User: A tyrosine sits on a helix of my target, a type II toxin-antitoxin system RelE/ParE family toxin from Candidatus Nomurabacteria. What does a nanobody need to bind around it?

Target: MNKVEFARDEVYNFLLSFDDETVAKILGDLELLSELGHLLRPPKSKIIRKDLYELRVMGKLSIRIFYAFYKNKIFILHAFVKKTQKTPKKELEKVINILKYLR

Starting nanobody: EVQLVESGGGLVKPGGSLRLSCAASGFLFNIYNMAWFRQAPGKEREFVSAISWSGSTDYVDSVKGRFTISRDNAKNSLYLQMNSLRAEDTAVYYCAALRSSRDTESSVAYWGQGTLVTVSS

The predicted pose of the binder on its target:
């Protein structure tokens, strides 16, 4: 299994803020990501740019979780609820800034 | 398969100490908030202590200053150091993995089988 860490407590707290069914899906998909790492495939995982990936949690809510591989770990950088087809520019800008800080 | 296996229970005199351990397997331990619950004979199971994925702790008032929860993510293990034990601490102690930030039974994803702690003169 690949070790999963959260870049900030705010991201973890956000992901646990949903109802129990949604949180169960989020935790289950993070466990799948930990198990598969780079082997996790579309549509569950999407490459956003070099060294930046998006985990797609489907259900009652569409939740997107940005992650990166760094120092043999998977870092969960940012998350949001997707309400449109396109990822909002603000969410992408937030995660790009977080990724720069991690490097 | 998910497993939570408690150990370290036993018989101890009032004022004594015990250290409980919980070995976890079959799930991604480090992303779960973890907790201890206990059930005394004839009573409902009650919250004792929790530790978040990042190490933040919480305790029921009756054990504050006496019990210390800790975790070792490298060993997939949860611990409860119990000092200054009292007869009222006699219970079966359960390891739990939580699926929410709330420290209630309804937020438990996985339960252990329990370990008995008996405090008697």
């Amino acid at each position: 299994m690949n070790k999963v860490e959260f870049a900030r407590d705010e991201v973890y707290n956000f992901l646990l803020s949903f109802d129990d069914e949604t949180v169960a899906k989020i935790l289950g998909d993070l466990e799948l990501l930990s198990e598969l790492g780079h082997l996790l495939r579309p549509p569950k995982s999407k490459i956003i740019r070099k060294d930046l990936y998006e985990l797609r949690v489907m259900g009652k809510l569409s939740i997107r979780i940005f992650y990166a591989f760094y120092k043999n770990k998977i870092f969960i950088l940012h998350a949001f609820v997707k309400k449109t087809q396109k990822t909002p520019k603000k969410e992408l800008e937030k995660v790009i800034n977080i990724l720069k800080y991690l490097r | 398969e998910v497993q939570l296996v408690e150990s370290g229970g036993g018989l101890v005199k009032p004022g004594g100490s015990l250290r409980l351990s919980c070995a976890a397997s079959g799930f991604l331990f480090n992303i779960y908030n973890m907790a201890w619950f206990r059930q005394a004979p004839g009573k409902e199971r009650e919250f004792v202590s929790a530790i978040s994925w990042s190490g933040s702790t919480d305790y029921v008032d009756s054990v504050k200053g006496r019990f210390t929860i800790s975790r070792d993510n490298a060993k997939n293990s949860l611990y409860l150091q119990m000092n200054s034990l009292r007869a009222e601490d006699t219970a079966v102690y359960y390891c739990a993995a939580l699926r929410s930030s709330r420290d209630t039974e309804s937020s438990v994803a996985y339960w252990g089988q329990g370990t008995l702690v008996t405090v008697s003169s």

Advisor: That tyrosine, Y12, borders a hydrophobic patch including V4, F6, L27 and L30, flanked by acidic D9, D20 and E31. The nanobody's CDR1 covers the patch, CDR2 meets F6, D9 and Y12, and CDR3 reaches D20. Numbering is sequential along each chain, not by an antibody scheme. All structures and effects on binding here are computed, not measured.

User: What does R99L do? In CDR3, R99 rests against the target's D20.

Advisor: Predicted affinity increases, and this variant becomes the baseline. L99 keeps the D20 contact and adds the target's V23 and A24, whose nonpolar side chains probably suit leucine better than arginine.

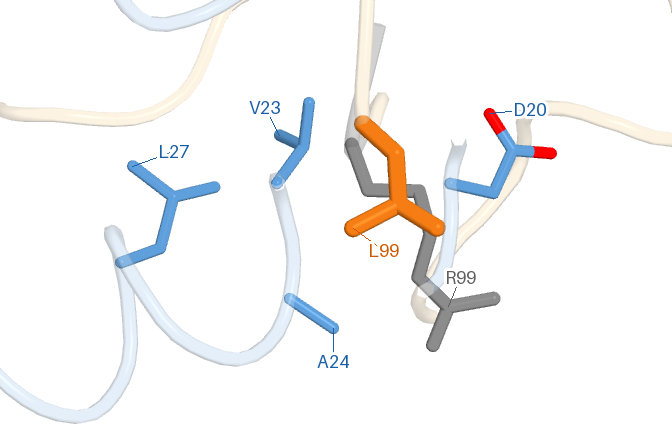
R99L beside target D20, V23, A24 and L27, with the old side chain gray, the new one orange and target residues blue. Each close-up shows one of several predicted models, with close polar atoms joined by dashes; some don't hold up in repeat predictions, and the text doesn't count them.

User: And F27M/S54Q/L98H/L99I? Binder F27 and L98 graze target E31 and L27 respectively, S54 hydrogen-bonds to D9, and L99 has those contacts.

Advisor: It ranks far worse. No reliable binding pose emerges, and no single substitution can be blamed.

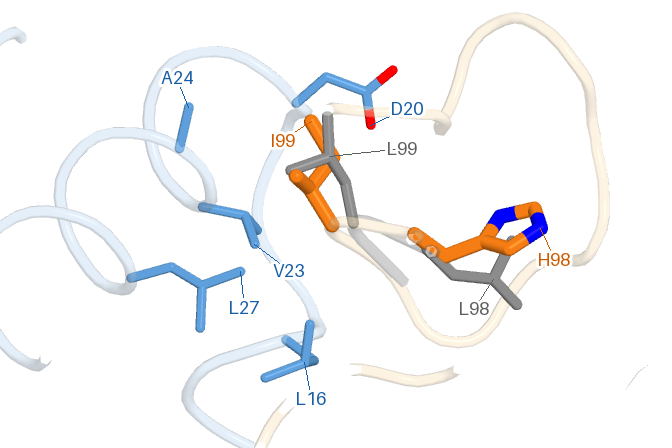
L99I and L98H near target L16, D20, V23, A24 and L27.

User: F27Y/I31F/L98M/L99P also changes I31, which lies against target V4, F6, L27 and L30 and bonds through its backbone to Y12. What happens?

Advisor: Predicted binding is much weaker, and the nanobody's placement is uncertain. Phenylalanine might crowd the patch, or proline distort CDR3, but neither is tested alone.

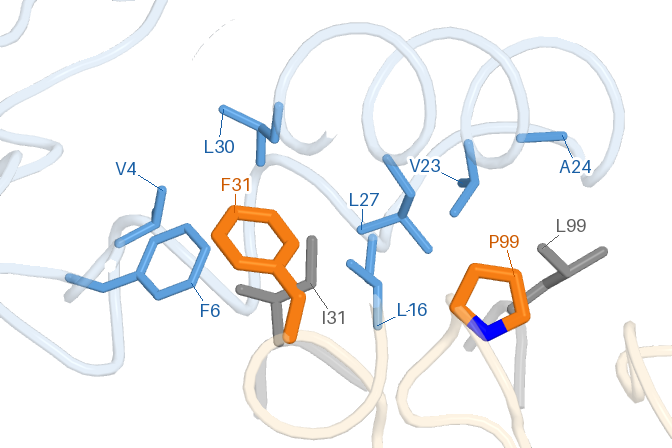
I31F and L99P, overlaid on the baseline's pose, near target V4, F6, V23 and L27.

User: What about Y32R? Y32 in CDR1 leans on target L27 and hydrogen-bonds to E31.

Advisor: This is predicted to be severely damaging, leaving no convincing complex. Arginine could in principle pair with E31, but probably cannot replace the ring against L27.

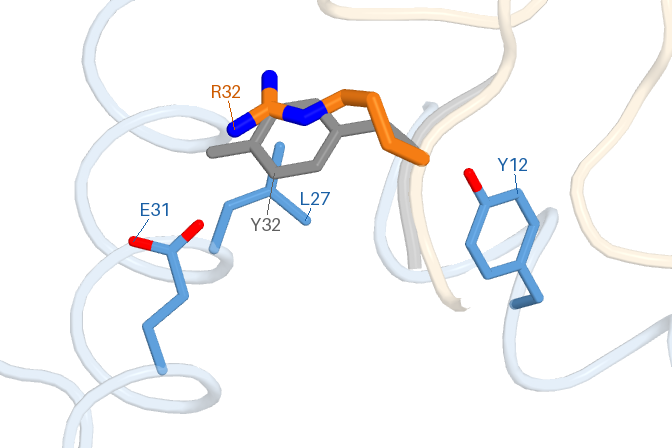
Y32R near target Y12, L27 and E31.

User: S56 in CDR2 has no lasting target contact. Does S56I matter?

Advisor: It is predicted to be tolerated, ranking about the same, and is not kept. Isoleucine only brushes target D9, suggesting a peripheral position.

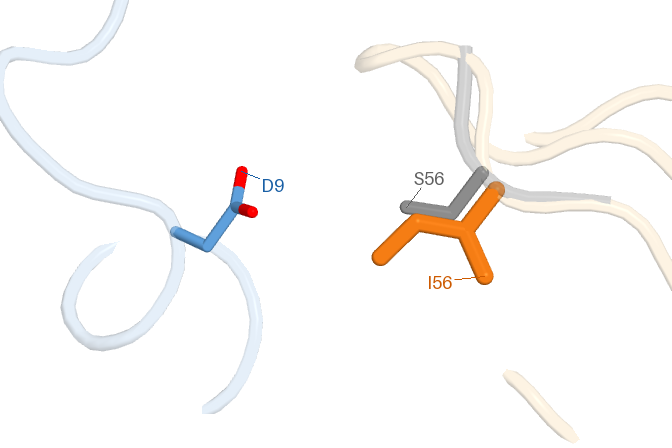
S56I beside target D9.

User: And S100Y, where the CDR3 serine just reaches target L16?

Advisor: The variant ranks far worse and has no dependable pose. Serine's slight contact doesn't explain that; perhaps the loop lacks room for a ring here.

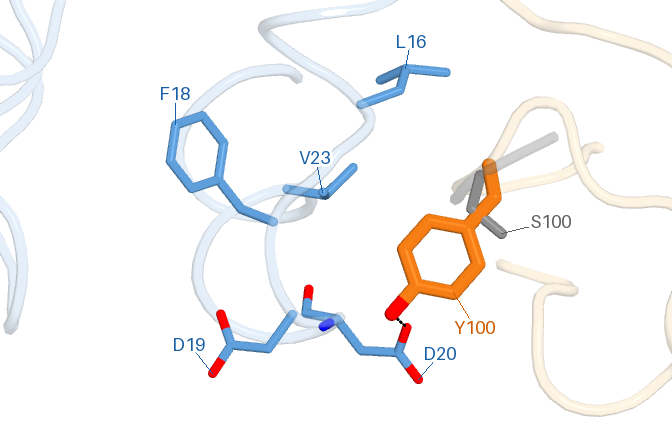
S100Y near target L16, F18, D19, D20 and V23.

User: How does S54M fare, given the serine's hydrogen bond to target D9?

Advisor: Predicted affinity decreases. Methionine merely skims D9, binder W53 also loses a hydrogen bond to it, and I31 leaves target L27. A small hydroxyl likely suits the carboxylate better than a long nonpolar chain.

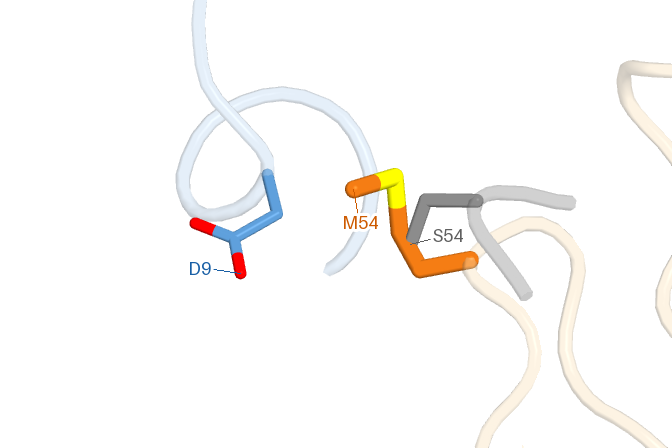
S54M beside target D9.

User: What of L28F? In CDR1, L28 contacts target V4 and E31, with a backbone hydrogen bond to E31.

Advisor: It is expected to be a weaker binder. The ring adds contacts with target M1 and S34, but the backbone bond goes, as do hydrogen bonds from binder N30, Y32 and W53. The extra bulk may shift the nanobody.

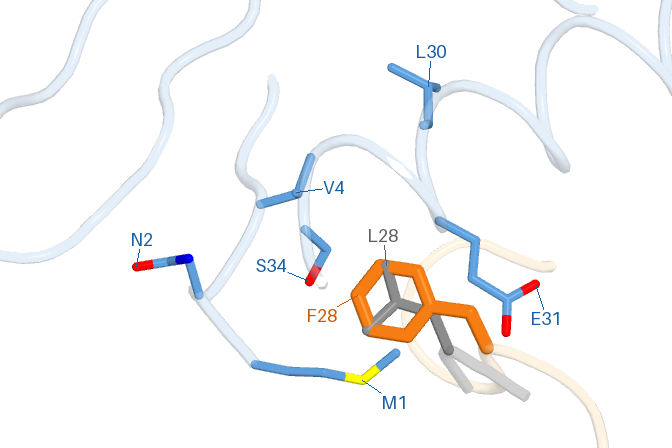
L28F near target M1, V4, E31 and S34.

User: Consider I31F/S54N/S101M/R102M. I31 covers the hydrophobic patch, S54 bonds to target D9, S101 grazes L16, and R102 forms a salt bridge with D20.

Advisor: Predicted binding is far weaker, with no trustworthy pose. Both variants containing I31F fare badly, though removing the charge at 102 could also matter.

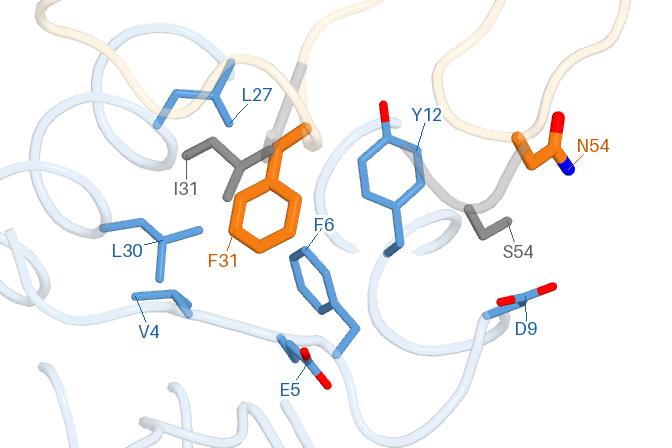
I31F and S54N near target V4, F6, D9, Y12 and L27.

User: And W53K/S100G/S101Y/D103V? W53 lies on target F6 and Y12 and hydrogen-bonds to D9, both serines brush L16, and D103 has no regular partner.

Advisor: This ranks better and becomes the baseline. Y101 hydrogen-bonds to target N13 and nestles against L16, while K53 still contacts F6 and Y12. G100 and V103 make little or no contact. Binder S107 and Y110 gain hydrogen bonds to D20 and E31 respectively, although the bonds to D9 go and binder N33 loses part of its hold on Y12. Y101 plausibly contributes, but all four changed together.

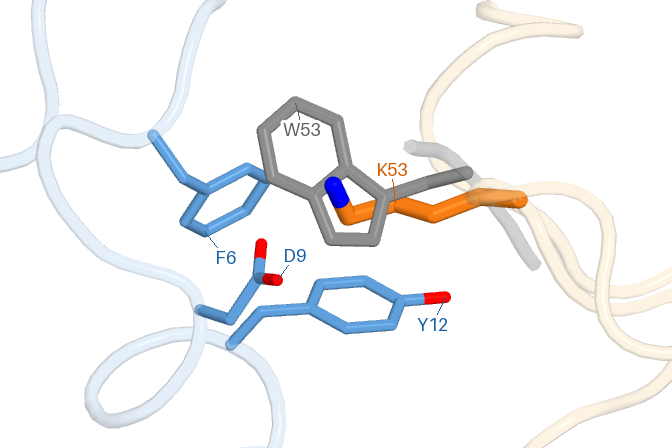
W53K near target F6, D9 and Y12.

User: What if S107Y replaces the CDR3 serine now bonded to target D20?

Advisor: Predicted affinity decreases. Tyrosine touches D20 without that hydrogen bond, and both R102's salt bridge and Y110's bond to target E31 disappear. The ring probably disturbs the polar arrangement around D20.

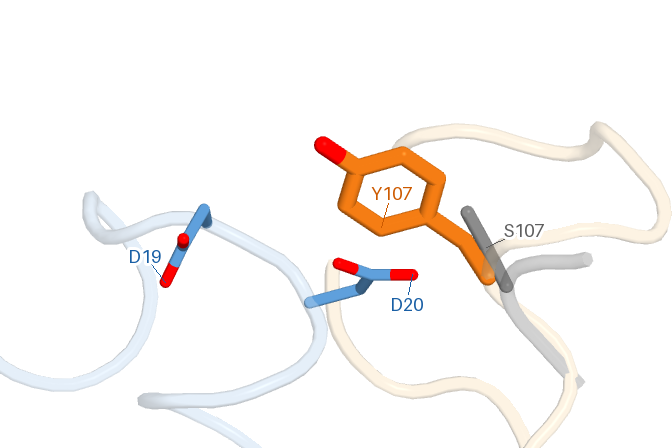
S107Y beside target D19 and D20.

User: How about N33T/K53F/L98G/L99R? N33 hydrogen-bonds to target Y12, K53 contacts F6 and Y12, L98 skims L27, and L99 meets D20 and A24.

Advisor: It ranks far worse. T33 and F53 keep those partners, G98 makes no stable contact, and R99 shifts to A24 and L27. Binder R102, S107 and Y110 lose their polar links. Restoring arginine may hurt, consistent with R99L, but is not isolated here.

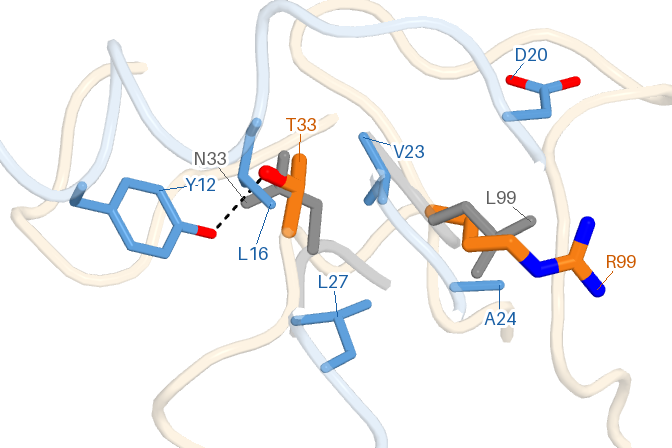
L99R and N33T near target Y12, D20, A24 and L27.

User: And L99F alone, replacing that leucine against target D20 and A24?

Advisor: Predicted binding is much weaker. Phenylalanine retains only A24, suggesting that this spot selects for shape as well as hydrophobicity.

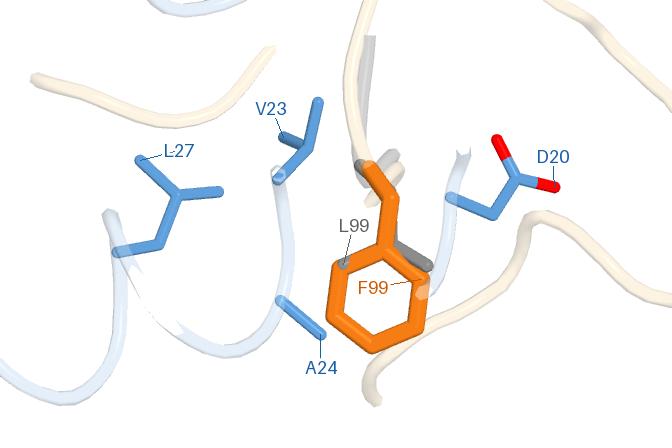
L99F near target D20, V23, A24 and L27.

User: What does Y101G do? The tyrosine bonds to target N13 and rests on L16.

Advisor: It is predicted to be damaging. Glycine makes neither contact, and binder Y110 loses its bond to E31. This supports a contribution from the tyrosine itself, though glycine may also loosen the loop.

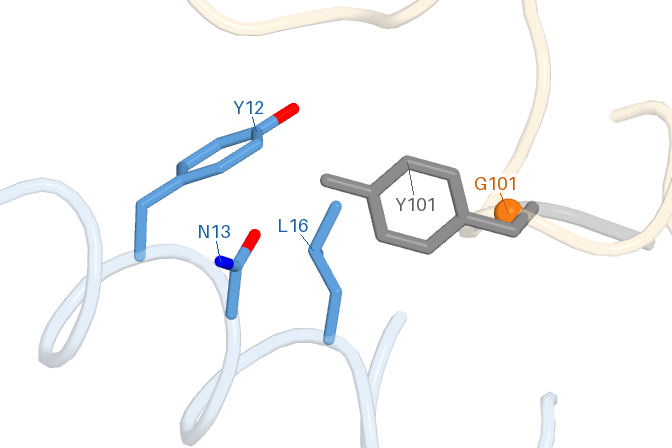
Y101G near target Y12, N13 and L16.

User: N30 in CDR1 hydrogen-bonds to the backbone of target V4. What about N30Y?

Advisor: The variant is expected to be a stronger binder and becomes the baseline. Y30 preserves that bond and adds packing against target K3. This apparently outweighs losing L28's contact with V4 and Y110's bond to E31.

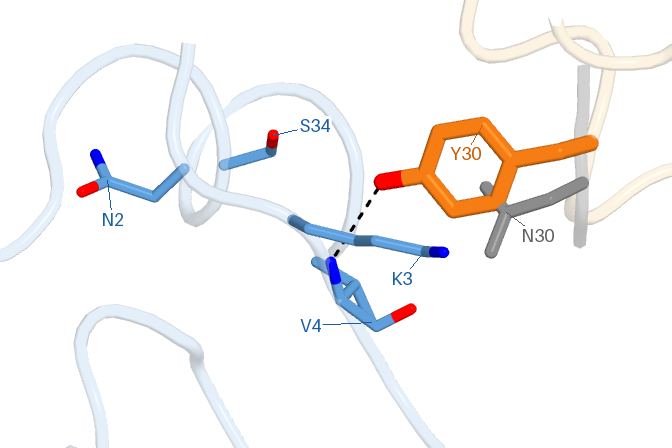
N30Y near target N2, K3, V4 and S34.

User: And K53F/S56R/L99R/Y101P? K53 meets target F6 and Y12, S56 is free, L99 covers D20, V23 and A24, and Y101 engages N13 and L16.

Advisor: Predicted affinity decreases sharply. R56 and R99 form salt bridges with target D9 and D20 respectively, and F53 adds contact with D9. However, R99 leaves V23 and A24, P101 keeps only L16, and binder L28 loses its backbone bond to E31. The new charge pairs seemingly cannot offset those losses.

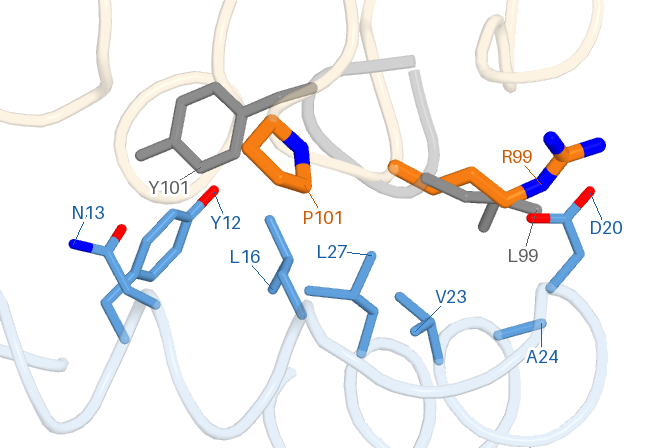
L99R and Y101P near target N13, L16, D20, V23 and A24.

User: Which design comes out best, and what does this target want?

Advisor: The best carries N30Y/W53K/R99L/S100G/S101Y/D103V and ranks far better than the start, with a confidently modelled interface.

Final nanobody: EVQLVESGGGLVKPGGSLRLSCAASGFLFYIYNMAWFRQAPGKEREFVSAISKSGSTDYVDSVKGRFTISRDNAKNSLYLQMNSLRAEDTAVYYCAALLGYRVTESSVAYWGQGTLVTVSS

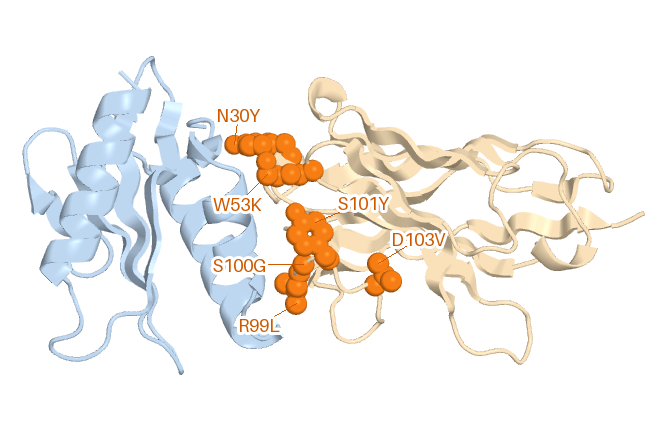
The final complex, with the target pale blue, the binder pale orange and side chains that differ from the start as orange spheres.

In CDR1, the predictions favor leucine at 28 against target E31 and S34, tyrosine at 30 against K3 and V4, and tyrosine at 32 spanning L27 and E31. Binder I31, N33 and K53 hold the target's F6 and Y12, though none is tested alone.

In CDR3, they favor leucine at 99 against target D20, V23 and A24, tyrosine at 101 for N13 and L16, and a small polar serine at 107, which joins R102 in holding D20.

They argue against larger rings at 28, 99, 100 and 107, arginine at 32 or 99, and methionine at 54. Added contacts, even salt bridges, are no guarantee of a better ranking when they displace existing packing and hydrogen bonds.